Mutating an antibody Fv against an AraC/XylS-type helix-turn-helix protein

The target is an HTH araC/xylS-type domain-containing protein from Enterobacteriaceae: MSPLRYQKWLRLNEVRRTMLNEHYDVTTAAYAVGYESLSHFRREYLRMFGESPKRDITRLRKSVGQL

The starting Fv, numbered sequentially along each chain, is: VH: EVQLVESGGGLVQPGGSLRLSCAASGFTSRYDTDHWVRQAPGKGLEWVARIVPRKGFTRYADSVKGRFTISADTSKNTAYLQMNSLRAEDTAVYYCSRTSSRGGGTLKVWGQGTLVTVSS VL: DIQMTQSPSSLSASVGDRVTITCRASQDIESALAWYQQKPGKAPKLLIYSADNLESGVPSRFSGSRSGTDFTLTISSLQPEDFATYYCQQYYKFPLTFGQGTKVEIK

Folding the sequences together gives this model.
């Protein structure tokens, strides 16, 4: 993984964690880690994780919430 | 609840400098972003700058880029706007504002503003 | 930069009237649109975020809607405390930009 891709991975995982653990909405979490465009954020998220932010978080919350 | 208080406004001559402060009190989140928004007398709102205090990322409106610097001191829960090379068109009430965990990056919490007058 | 165009610039209305304010974005911003209320000498107050979500503590007479790049703030029955200036603001991308404002005055 390139250094640039690794930085994006760290940032996007922080968004993911923030939404899962602290219950931030998608847009707020993206801006909290320094994104300046929602379309840019969504493209990078989809490219990195293969799903839209909303769909991914819904799925992940469902997996955790099976408790 | 978060409360924001601006300070540091005043009268200054063109080409001068001022430093504005935005002190936060009450419950705050490390994920809040700090913004400055200004309003010239009788005019609308203009976004000026943003900082992500936890990361140090900054962004500026083109009208102030190179002249204004936003910064934050997380230990004091305070954001700053250093304004250099001030011009008459910078005359405005300056508000600081914060986002919150909800509201999609909107400006939820506002201070009451501090007046900056740039005049000969 | 994304331009936000509000209309009308001002309007006169009576208590009890239905008031509608529109805001058009110069490009697609999805639903990344907020509405603020500002009274003279006061800071703006967030009313609506994500085009149609009412902020906590805001009366239910306020509502928002979206059709493409056109956004609408509606006050279903105007109250005396609603006489103010209203601003839309996009947060789809930086720089954040506001409409020029709509002043709602008593008739």
């Amino acid at each position: 993984m390139s250094p640039l891709r690794y930085q994006k991975w760290l940032r996007l995982n922080e968004v993911r964690r923030t939404m899962l653990n602290e219950h931030y909405d998608v847009t707020t979490a993206a801006y909290a880690v320094g994104y300046e465009s929602l379309s840019h954020f969504r493209r990078e998220y989809l490219r990195m994780f293969g799903e839209s932010p909303k769909r991914d978080i819904t799925r992940l919350r469902k997996s955790v919430g099976q408790l | 609840e978060v409360q924001l208080v601006e300070s540091g406004g005043g009268l200054v001559q063109p080409g001068g400098s001022l430093r504005l402060s935005c002190a936060a009190s009450g419950f705050t989140s490390r994920y809040d972003t700090d913004h400055w928004v200004r309003q010239a007398p009788g005019k609308g709102l203009e976004w000026v700058a943003r900082i992500v205090p936890r990361k140090g990322f900054t962004r500026y409106a083109d009208s102030v880029k190179g002249r204004f610097t936003i910064s934050a001191d997380t230990s004091k829960n305070t954001a700053y706007l250093q304004m250099n090379s001030l011009r008459a068109e910078d005359t405005a009430v300056y508000y600081c504002s914060r986002t919150s965990s909800r509201g999609g990056g909107t400006l939820k919490v506002w201070g009451q503003g501090t007046l900056v007058t740039v005049s000969s | 930069d994304i331009q936000m165009t509000q209309s009308p610039s001002s309007l006169s209305a009576s208590v009890g009237d239905r008031v509608t304010i529109t805001c058009r974005a110069s490009q697609d911003i999805e639903s990344a649109l907020a509405w603020y209320q500002q009274k003279p000498g006061k800071a703006p107050k967030l009313l609506i975020y994500s085009a149609d979500n009412l902020e906590s503590g805001v009366p239910s007479r306020f509502s928002g809607s979206r059709s493409g790049t056109d956004f609408t703030l509606t006050i279903s029955s105007l109250q005396p405390e609603d006489f103010a200036t209203y601003y839309c603001q996009q947060y789809y991308k930086f720089p954040l930009t506001f409409g020029q404002g709509t002043k709602v005055e008593i008739k």

Every structure and every effect on binding described here comes from computational prediction, and none has been measured.

The first design makes VH R102W and VL Y91F. VH R102 only brushes target H23 and D25, while VL Y91 rests against target T27 and has a backbone hydrogen bond with target Y31. Predicted affinity is much lower, so the starting Fv remains the incumbent. The complex cannot be modelled reliably. Replacing a positive charge near acidic target D25 with a bulky ring may be costly, as may losing the tyrosine hydroxyl.

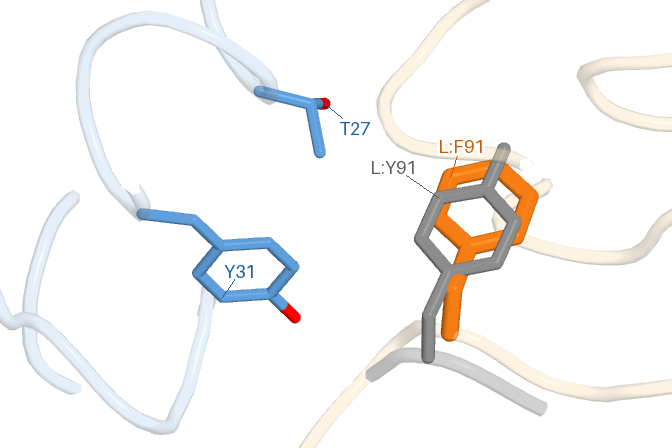
VL Y91F beside target T27 and Y31, with the old side chain gray, the new one orange and target residues blue. Throughout, dashed lines are the polar contacts of just the one model drawn; the text follows the consensus of the predictions, so the two can differ.

The next design combines VH S29E, Y31K and G103S. VH S29 hydrogen-bonds to target Y24, VH Y31 lies against target E22, Y24 and A32, and VH G103 grazes target D25 and T28. The set is predicted to be deleterious and is dropped. Its binding geometry is uncertain, leaving the cause open, though the new glutamate might be unwelcome near acidic target E22.

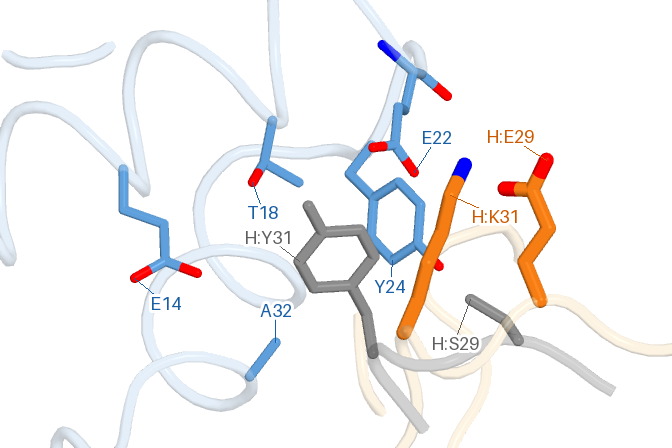
VH Y31K and S29E, overlaid on the incumbent's pose, with target E14, T18, E22, Y24 and A32.

VH Y31F removes the hydroxyl from that same tyrosine, and VH T58R replaces a residue at the fringe of target E36. Together they are predicted to be neutral, and the incumbent stays. The phenylalanine still covers target E22, Y24 and A32 and also reaches target T18, suggesting that the hydroxyl contributes little. The arginine forms no salt bridge, a reminder that a nearby opposite charge does not guarantee one.

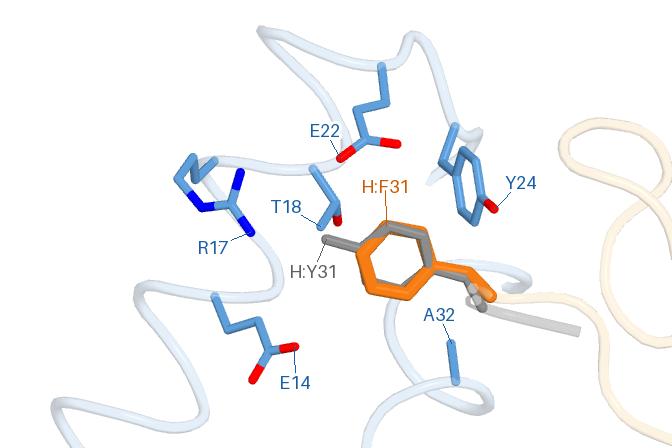
VH Y31F among target T18, E22, Y24 and A32.

VH R50N and G105A come next, with VL Y92R. VH R50 forms a salt bridge with target E36, and VH G105 lightly touches target T27, T28 and Y31. VL Y92 leans on target L38 and S39 and makes backbone hydrogen bonds with target Y31 and L38. This design is expected to be a weaker binder and is set aside. No dependable pose emerges, but charge offers a plausible explanation: a salt-bridge partner is removed, and an arginine is placed near target R42.

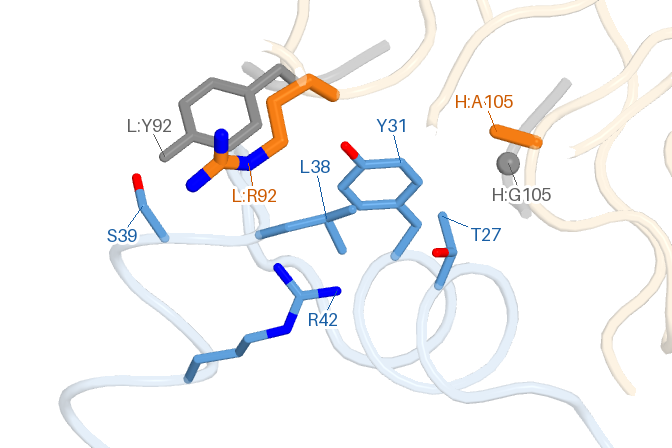
VL Y92R and VH G105A with target T27, Y31, L38, S39 and R42.

Another design carries VH V52P, S101A and G104N. VH V52 skims target Y31, A32 and G34. VH S101 sits against target Y24, and both it and VH G104 use their backbones to hydrogen-bond to target D25. Predicted affinity is lower, and the mutations are discarded. The Fv cannot be placed with confidence. Adding a proline and removing a glycine both restrict the backbone, which could disturb these loops.

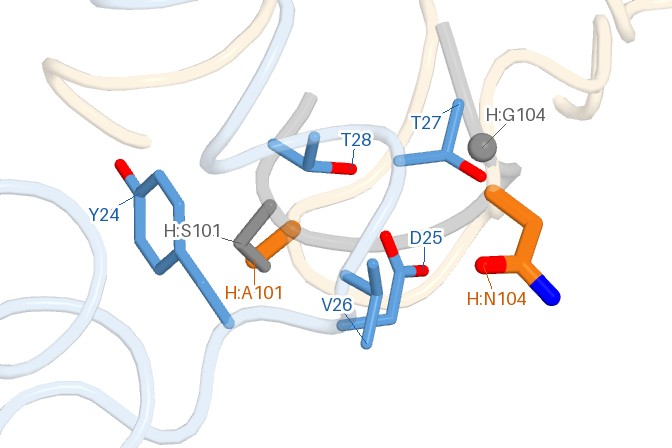
VH G104N and S101A along target Y24 to T28.

VH R59T, G103S and G104L replace an arginine salt-bridged to target E36 and the two CDR-H3 glycines beside target D25. The predicted effect is neutral, so none is kept. The threonine hydrogen-bonds to target E36, the serine stays peripheral, and the leucine retains the backbone bond to target D25 while resting against it. Elsewhere, VH Y31 shifts from target E22 toward T18, and VH S29 loses its bond to target Y24. Gains and losses appear to cancel.

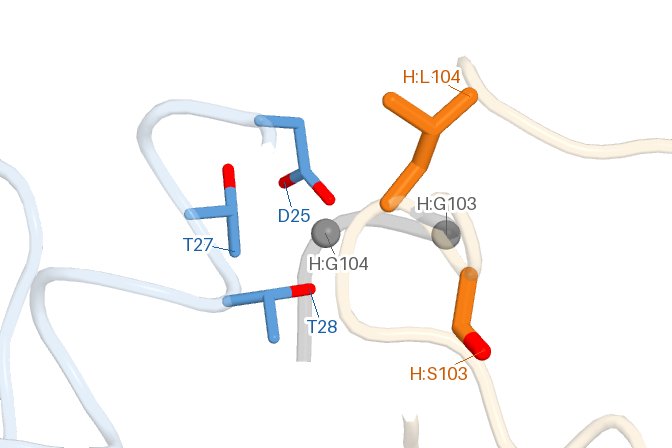
VH G104L and G103S next to target D25, T27 and T28.

VH S101K is then paired with VL F94M. The serine contacts target Y24 and the backbone of D25, while the phenylalanine lies against target Y31 and E36 and shares a backbone hydrogen bond with the latter. The pair is predicted to be beneficial and becomes the incumbent. The lysine stays against target Y24 and hydrogen-bonds to the backbone of target E22, though the serine's bond to D25 is absent. The methionine preserves the phenylalanine's contacts. Lysine's reach and charge plausibly suit this acidic stretch, but either mutation could supply the gain.

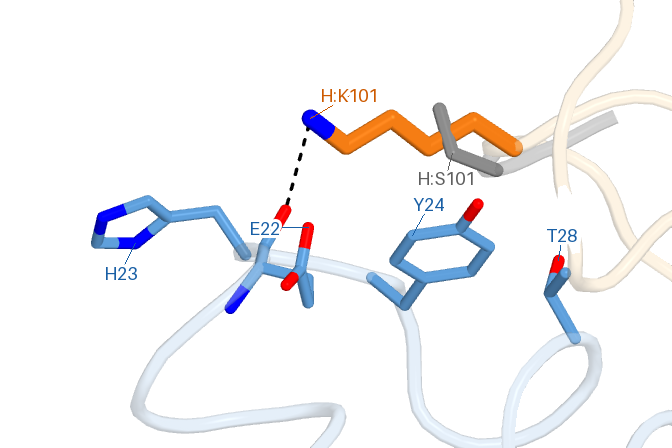
VH S101K with target E22, H23, Y24 and T28.

On this background, VH Y31K is combined with VL M94L. The tyrosine covers target E22, Y24 and A32, and the methionine touches target Y31 and E36. Predicted affinity is higher, and both mutations are carried forward. The lysine keeps contact with target E22 and Y24 while adding a salt bridge to E22 and a hydrogen bond to target T18. The leucine holds target E36 but lets go of Y31. The lysine's polar contacts are the likelier benefit, and its earlier setback may have reflected its companions or the older background.

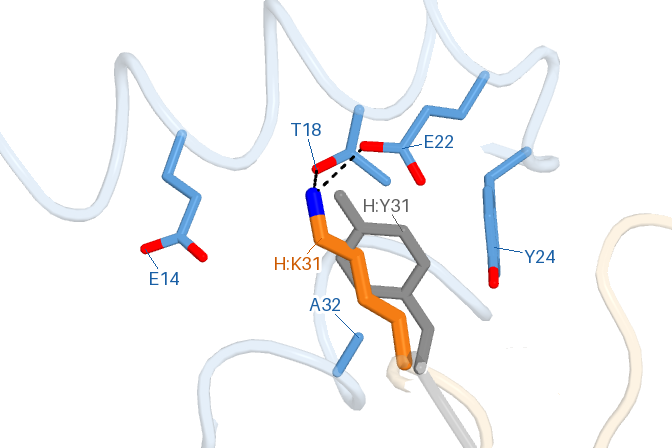
VH Y31K facing target E14, T18, E22, Y24 and A32.

VH R50V and VL L94N both alter neighbors of target E36, which the arginine holds by a salt bridge and the leucine by side-chain contact and a backbone hydrogen bond. The combination is predicted to be strongly deleterious and is rejected. With no trustworthy complex to inspect, a reasonable guess is that this site suffers from losing a positive charge and a hydrophobic side chain at once.

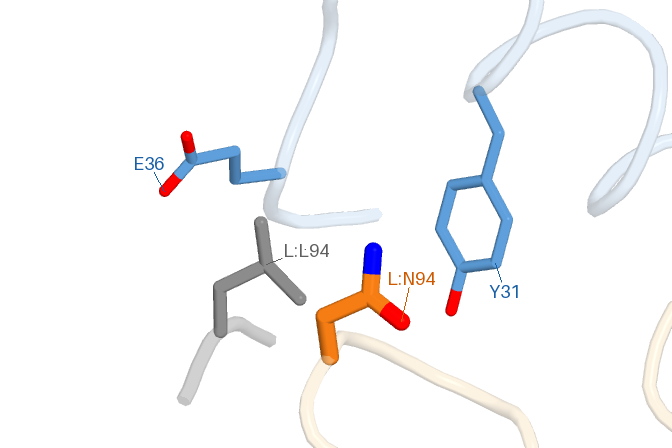
VL L94N near target Y31 and E36.

VH R50H changes the same arginine, this time alongside VH G103K, at a glycine whose backbone now hydrogen-bonds to target D25. The result is expected to be a weaker binder, leaving the incumbent in place. The histidine, shorter and mostly uncharged, makes no consistent target contact, and the new lysine only grazes target D25. VH K31 also loses its hydrogen bond to target T18. New contacts, including a salt bridge from VH R54 to target E22, apparently fail to compensate.

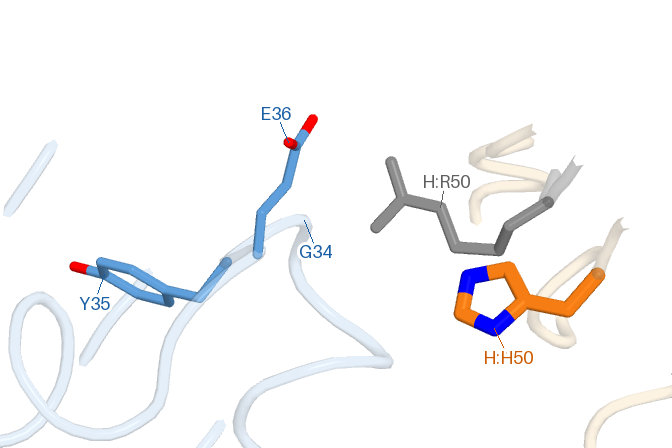
VH R50H opposite target G34, Y35 and E36.

A further design joins VH R50H with F57Q and S100E. Besides the arginine's salt bridge, this involves VH F57, which lies over target V33 and G34, and VH S100, which has a backbone hydrogen bond with target T28. Predicted affinity is far lower, and the incumbent is retained. The pose is unresolved. Glutamine may cover the nonpolar patch poorly, and glutamate brings negative charge toward an already acidic surface.

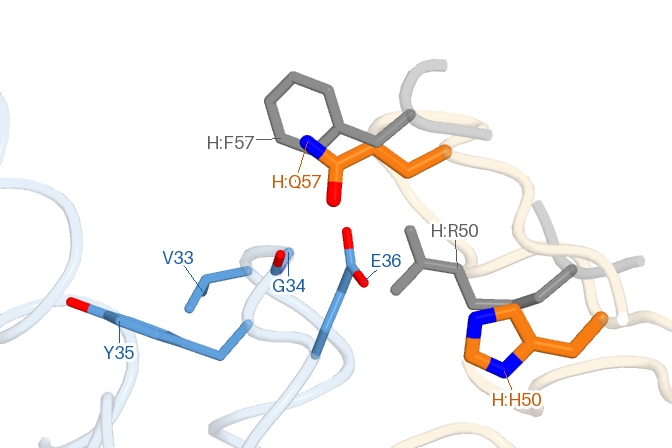
VH F57Q and R50H beside target V33, G34, Y35 and E36.

VH G104L returns with VL A32G. The glycine's backbone bonds to target D25, and the alanine just reaches target L38. This design is expected to be a much weaker binder and is not adopted. No reliable pose is found, so contacts cannot explain the drop. The leucine was tolerated earlier, which points to VL A32G or to the changed sequence around the leucine.

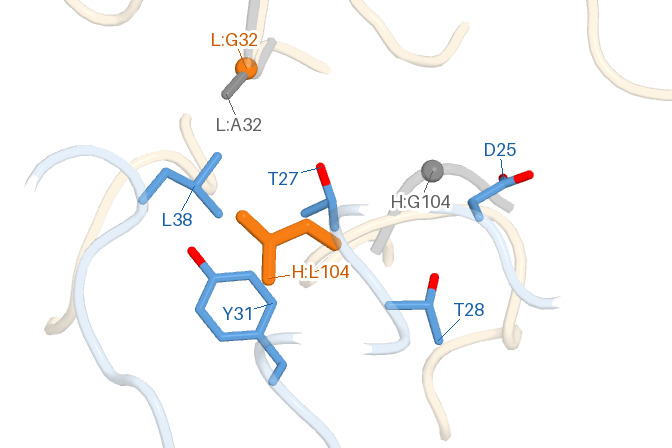
VH G104L and VL A32G, overlaid on the incumbent's pose, with target D25, T27, T28, Y31 and L38.

Next are VH D32Y, R54Y and F57I. The aspartate is marginally in contact with target Y24, the arginine now forms a salt bridge with target E14, and the phenylalanine covers target V33 and G34. The prediction is strongly deleterious, so all are dropped. The modelled arrangement is too uncertain to interpret, but losing the charge pair could hurt, and branched isoleucine may fit the patch less well than a flat ring.

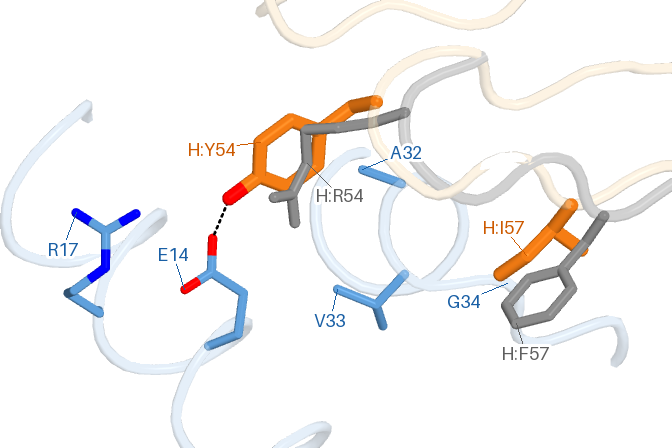
VH F57I and R54Y with target E14, R17, A32, V33 and G34.

VL K93R, made alone, replaces a lysine resting against target S37. It is predicted to be neutral, and the incumbent keeps its lysine. Arginine makes the same contact and adds none, so these long, positive side chains seem interchangeable here.

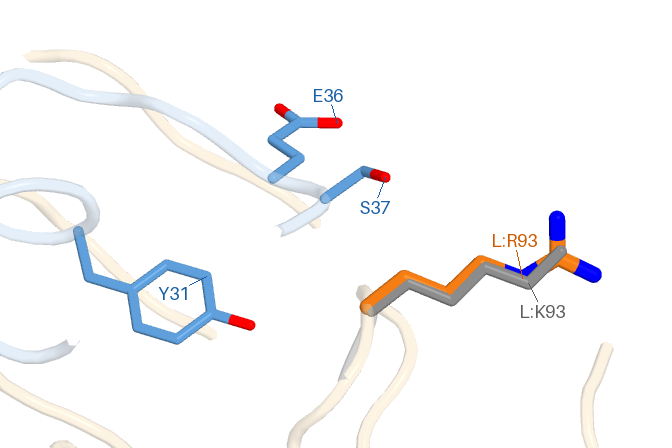
VL K93R near target Y31, E36 and S37.

VL Y92E changes the tyrosine that leans on target L38 and S39 and has backbone hydrogen bonds with target Y31 and L38. Predicted affinity is higher, making this the new incumbent. Glutamate preserves those bonds, hydrogen-bonds to the backbone of target S39, and forms a salt bridge with target R42, which VL E30 gives up. As a lone mutation, it earns the credit. An acid here probably serves this positive site better than a ring does.

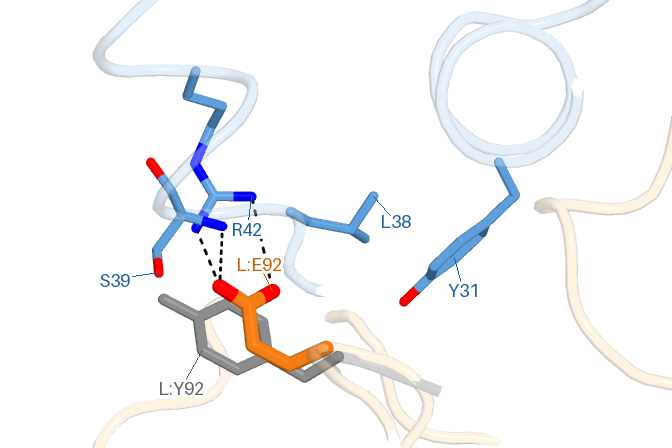
VL Y92E with target Y31, L38, S39 and R42.

VH R102T is combined with VL E92F. The arginine now hydrogen-bonds to the backbone of target H23, although it also lies near the like charge of target R61, and the glutamate engages target S39 and R42. The pair is predicted to be deleterious and is discarded. The threonine loses the bond to H23 and only brushes target D25 and T28. The phenylalanine restores tyrosine-like contact with target L38 and S39, and target R42 returns to VL E30. This fits a preference for glutamate, though the lost arginine may also count.

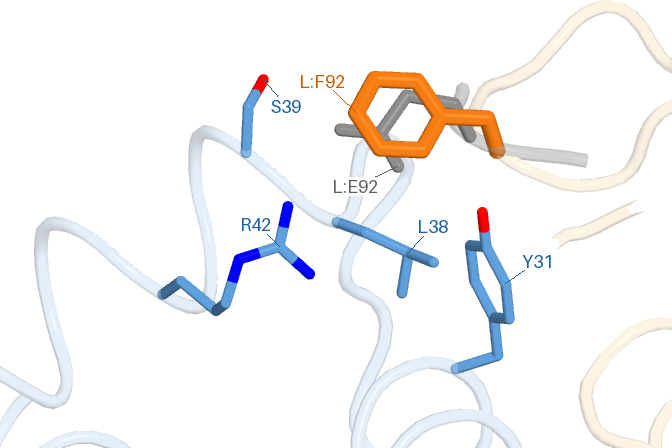
VL E92F with target Y31, L38, S39 and R42.

VH G105A is tried with VL L94M and L96W. The glycine now has a backbone hydrogen bond with target T28, VL L94 contacts target E36, and VL L96 has no lasting contact with the target. This design is expected to be a stronger binder and takes over as incumbent. The alanine nestles against target T27 and Y31, with backbone bonds to T27 and T28. The methionine regains contact with target Y31, and the tryptophan both presses against and hydrogen-bonds to it. Enclosing that tyrosine more fully is the likely benefit, though the mutations' shares cannot be separated.

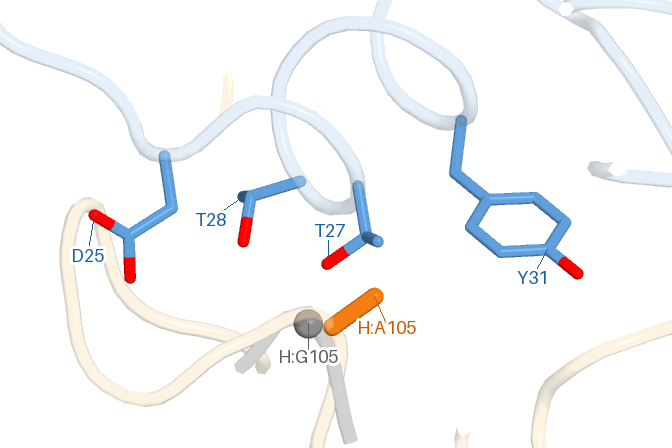
VH G105A beside target D25, T27, T28 and Y31.

This incumbent is the best design overall, with a confidently modelled interface and much higher predicted affinity than the start. It carries VH Y31K, S101K and G105A, and VL Y92E, F94M and L96W.

Its sequence is: VH: EVQLVESGGGLVQPGGSLRLSCAASGFTSRKDTDHWVRQAPGKGLEWVARIVPRKGFTRYADSVKGRFTISADTSKNTAYLQMNSLRAEDTAVYYCSRTSKRGGATLKVWGQGTLVTVSS VL: DIQMTQSPSSLSASVGDRVTITCRASQDIESALAWYQQKPGKAPKLLIYSADNLESGVPSRFSGSRSGTDFTLTISSLQPEDFATYYCQQYEKMPWTFGQGTKVEIK

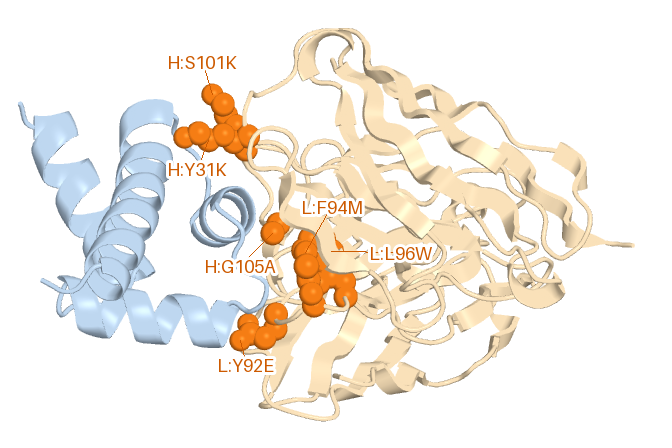
The final complex, with the target pale blue, the Fv pale orange and side chains that differ from the start as orange spheres.

For this target, the predictions favor matching charge locally. Lysines at VH 31 and 101 suit the region around target E22 and Y24, lying against the ring while their tips make polar contacts. VH K55 pairs with target E14, and VH R59 with target E36. The site around target S39 and R42 prefers glutamate at VL 92, the only improvement traced to a single mutation.

Around target Y31, the predictions favor close enclosure by a small alanine at VH 105, methionine at VL 94 and tryptophan at VL 96, with VL Y91 retained. Backbone hydrogen bonds anchor CDR-H3 along target D25, T27 and T28, and CDR-L3 at target E36 and L38.

The predictions also favor keeping VH R50, which ends up bonded to the backbone of target Y35, VH R102 by target H23, and the ring of VH F57 over target V33 and G34. Every design replacing one of these has lower predicted affinity, although none is changed alone. With the same caveat, it seems best to avoid new acids at VH 29 or 100, arginine at VL 92 and a small polar residue at VL 94.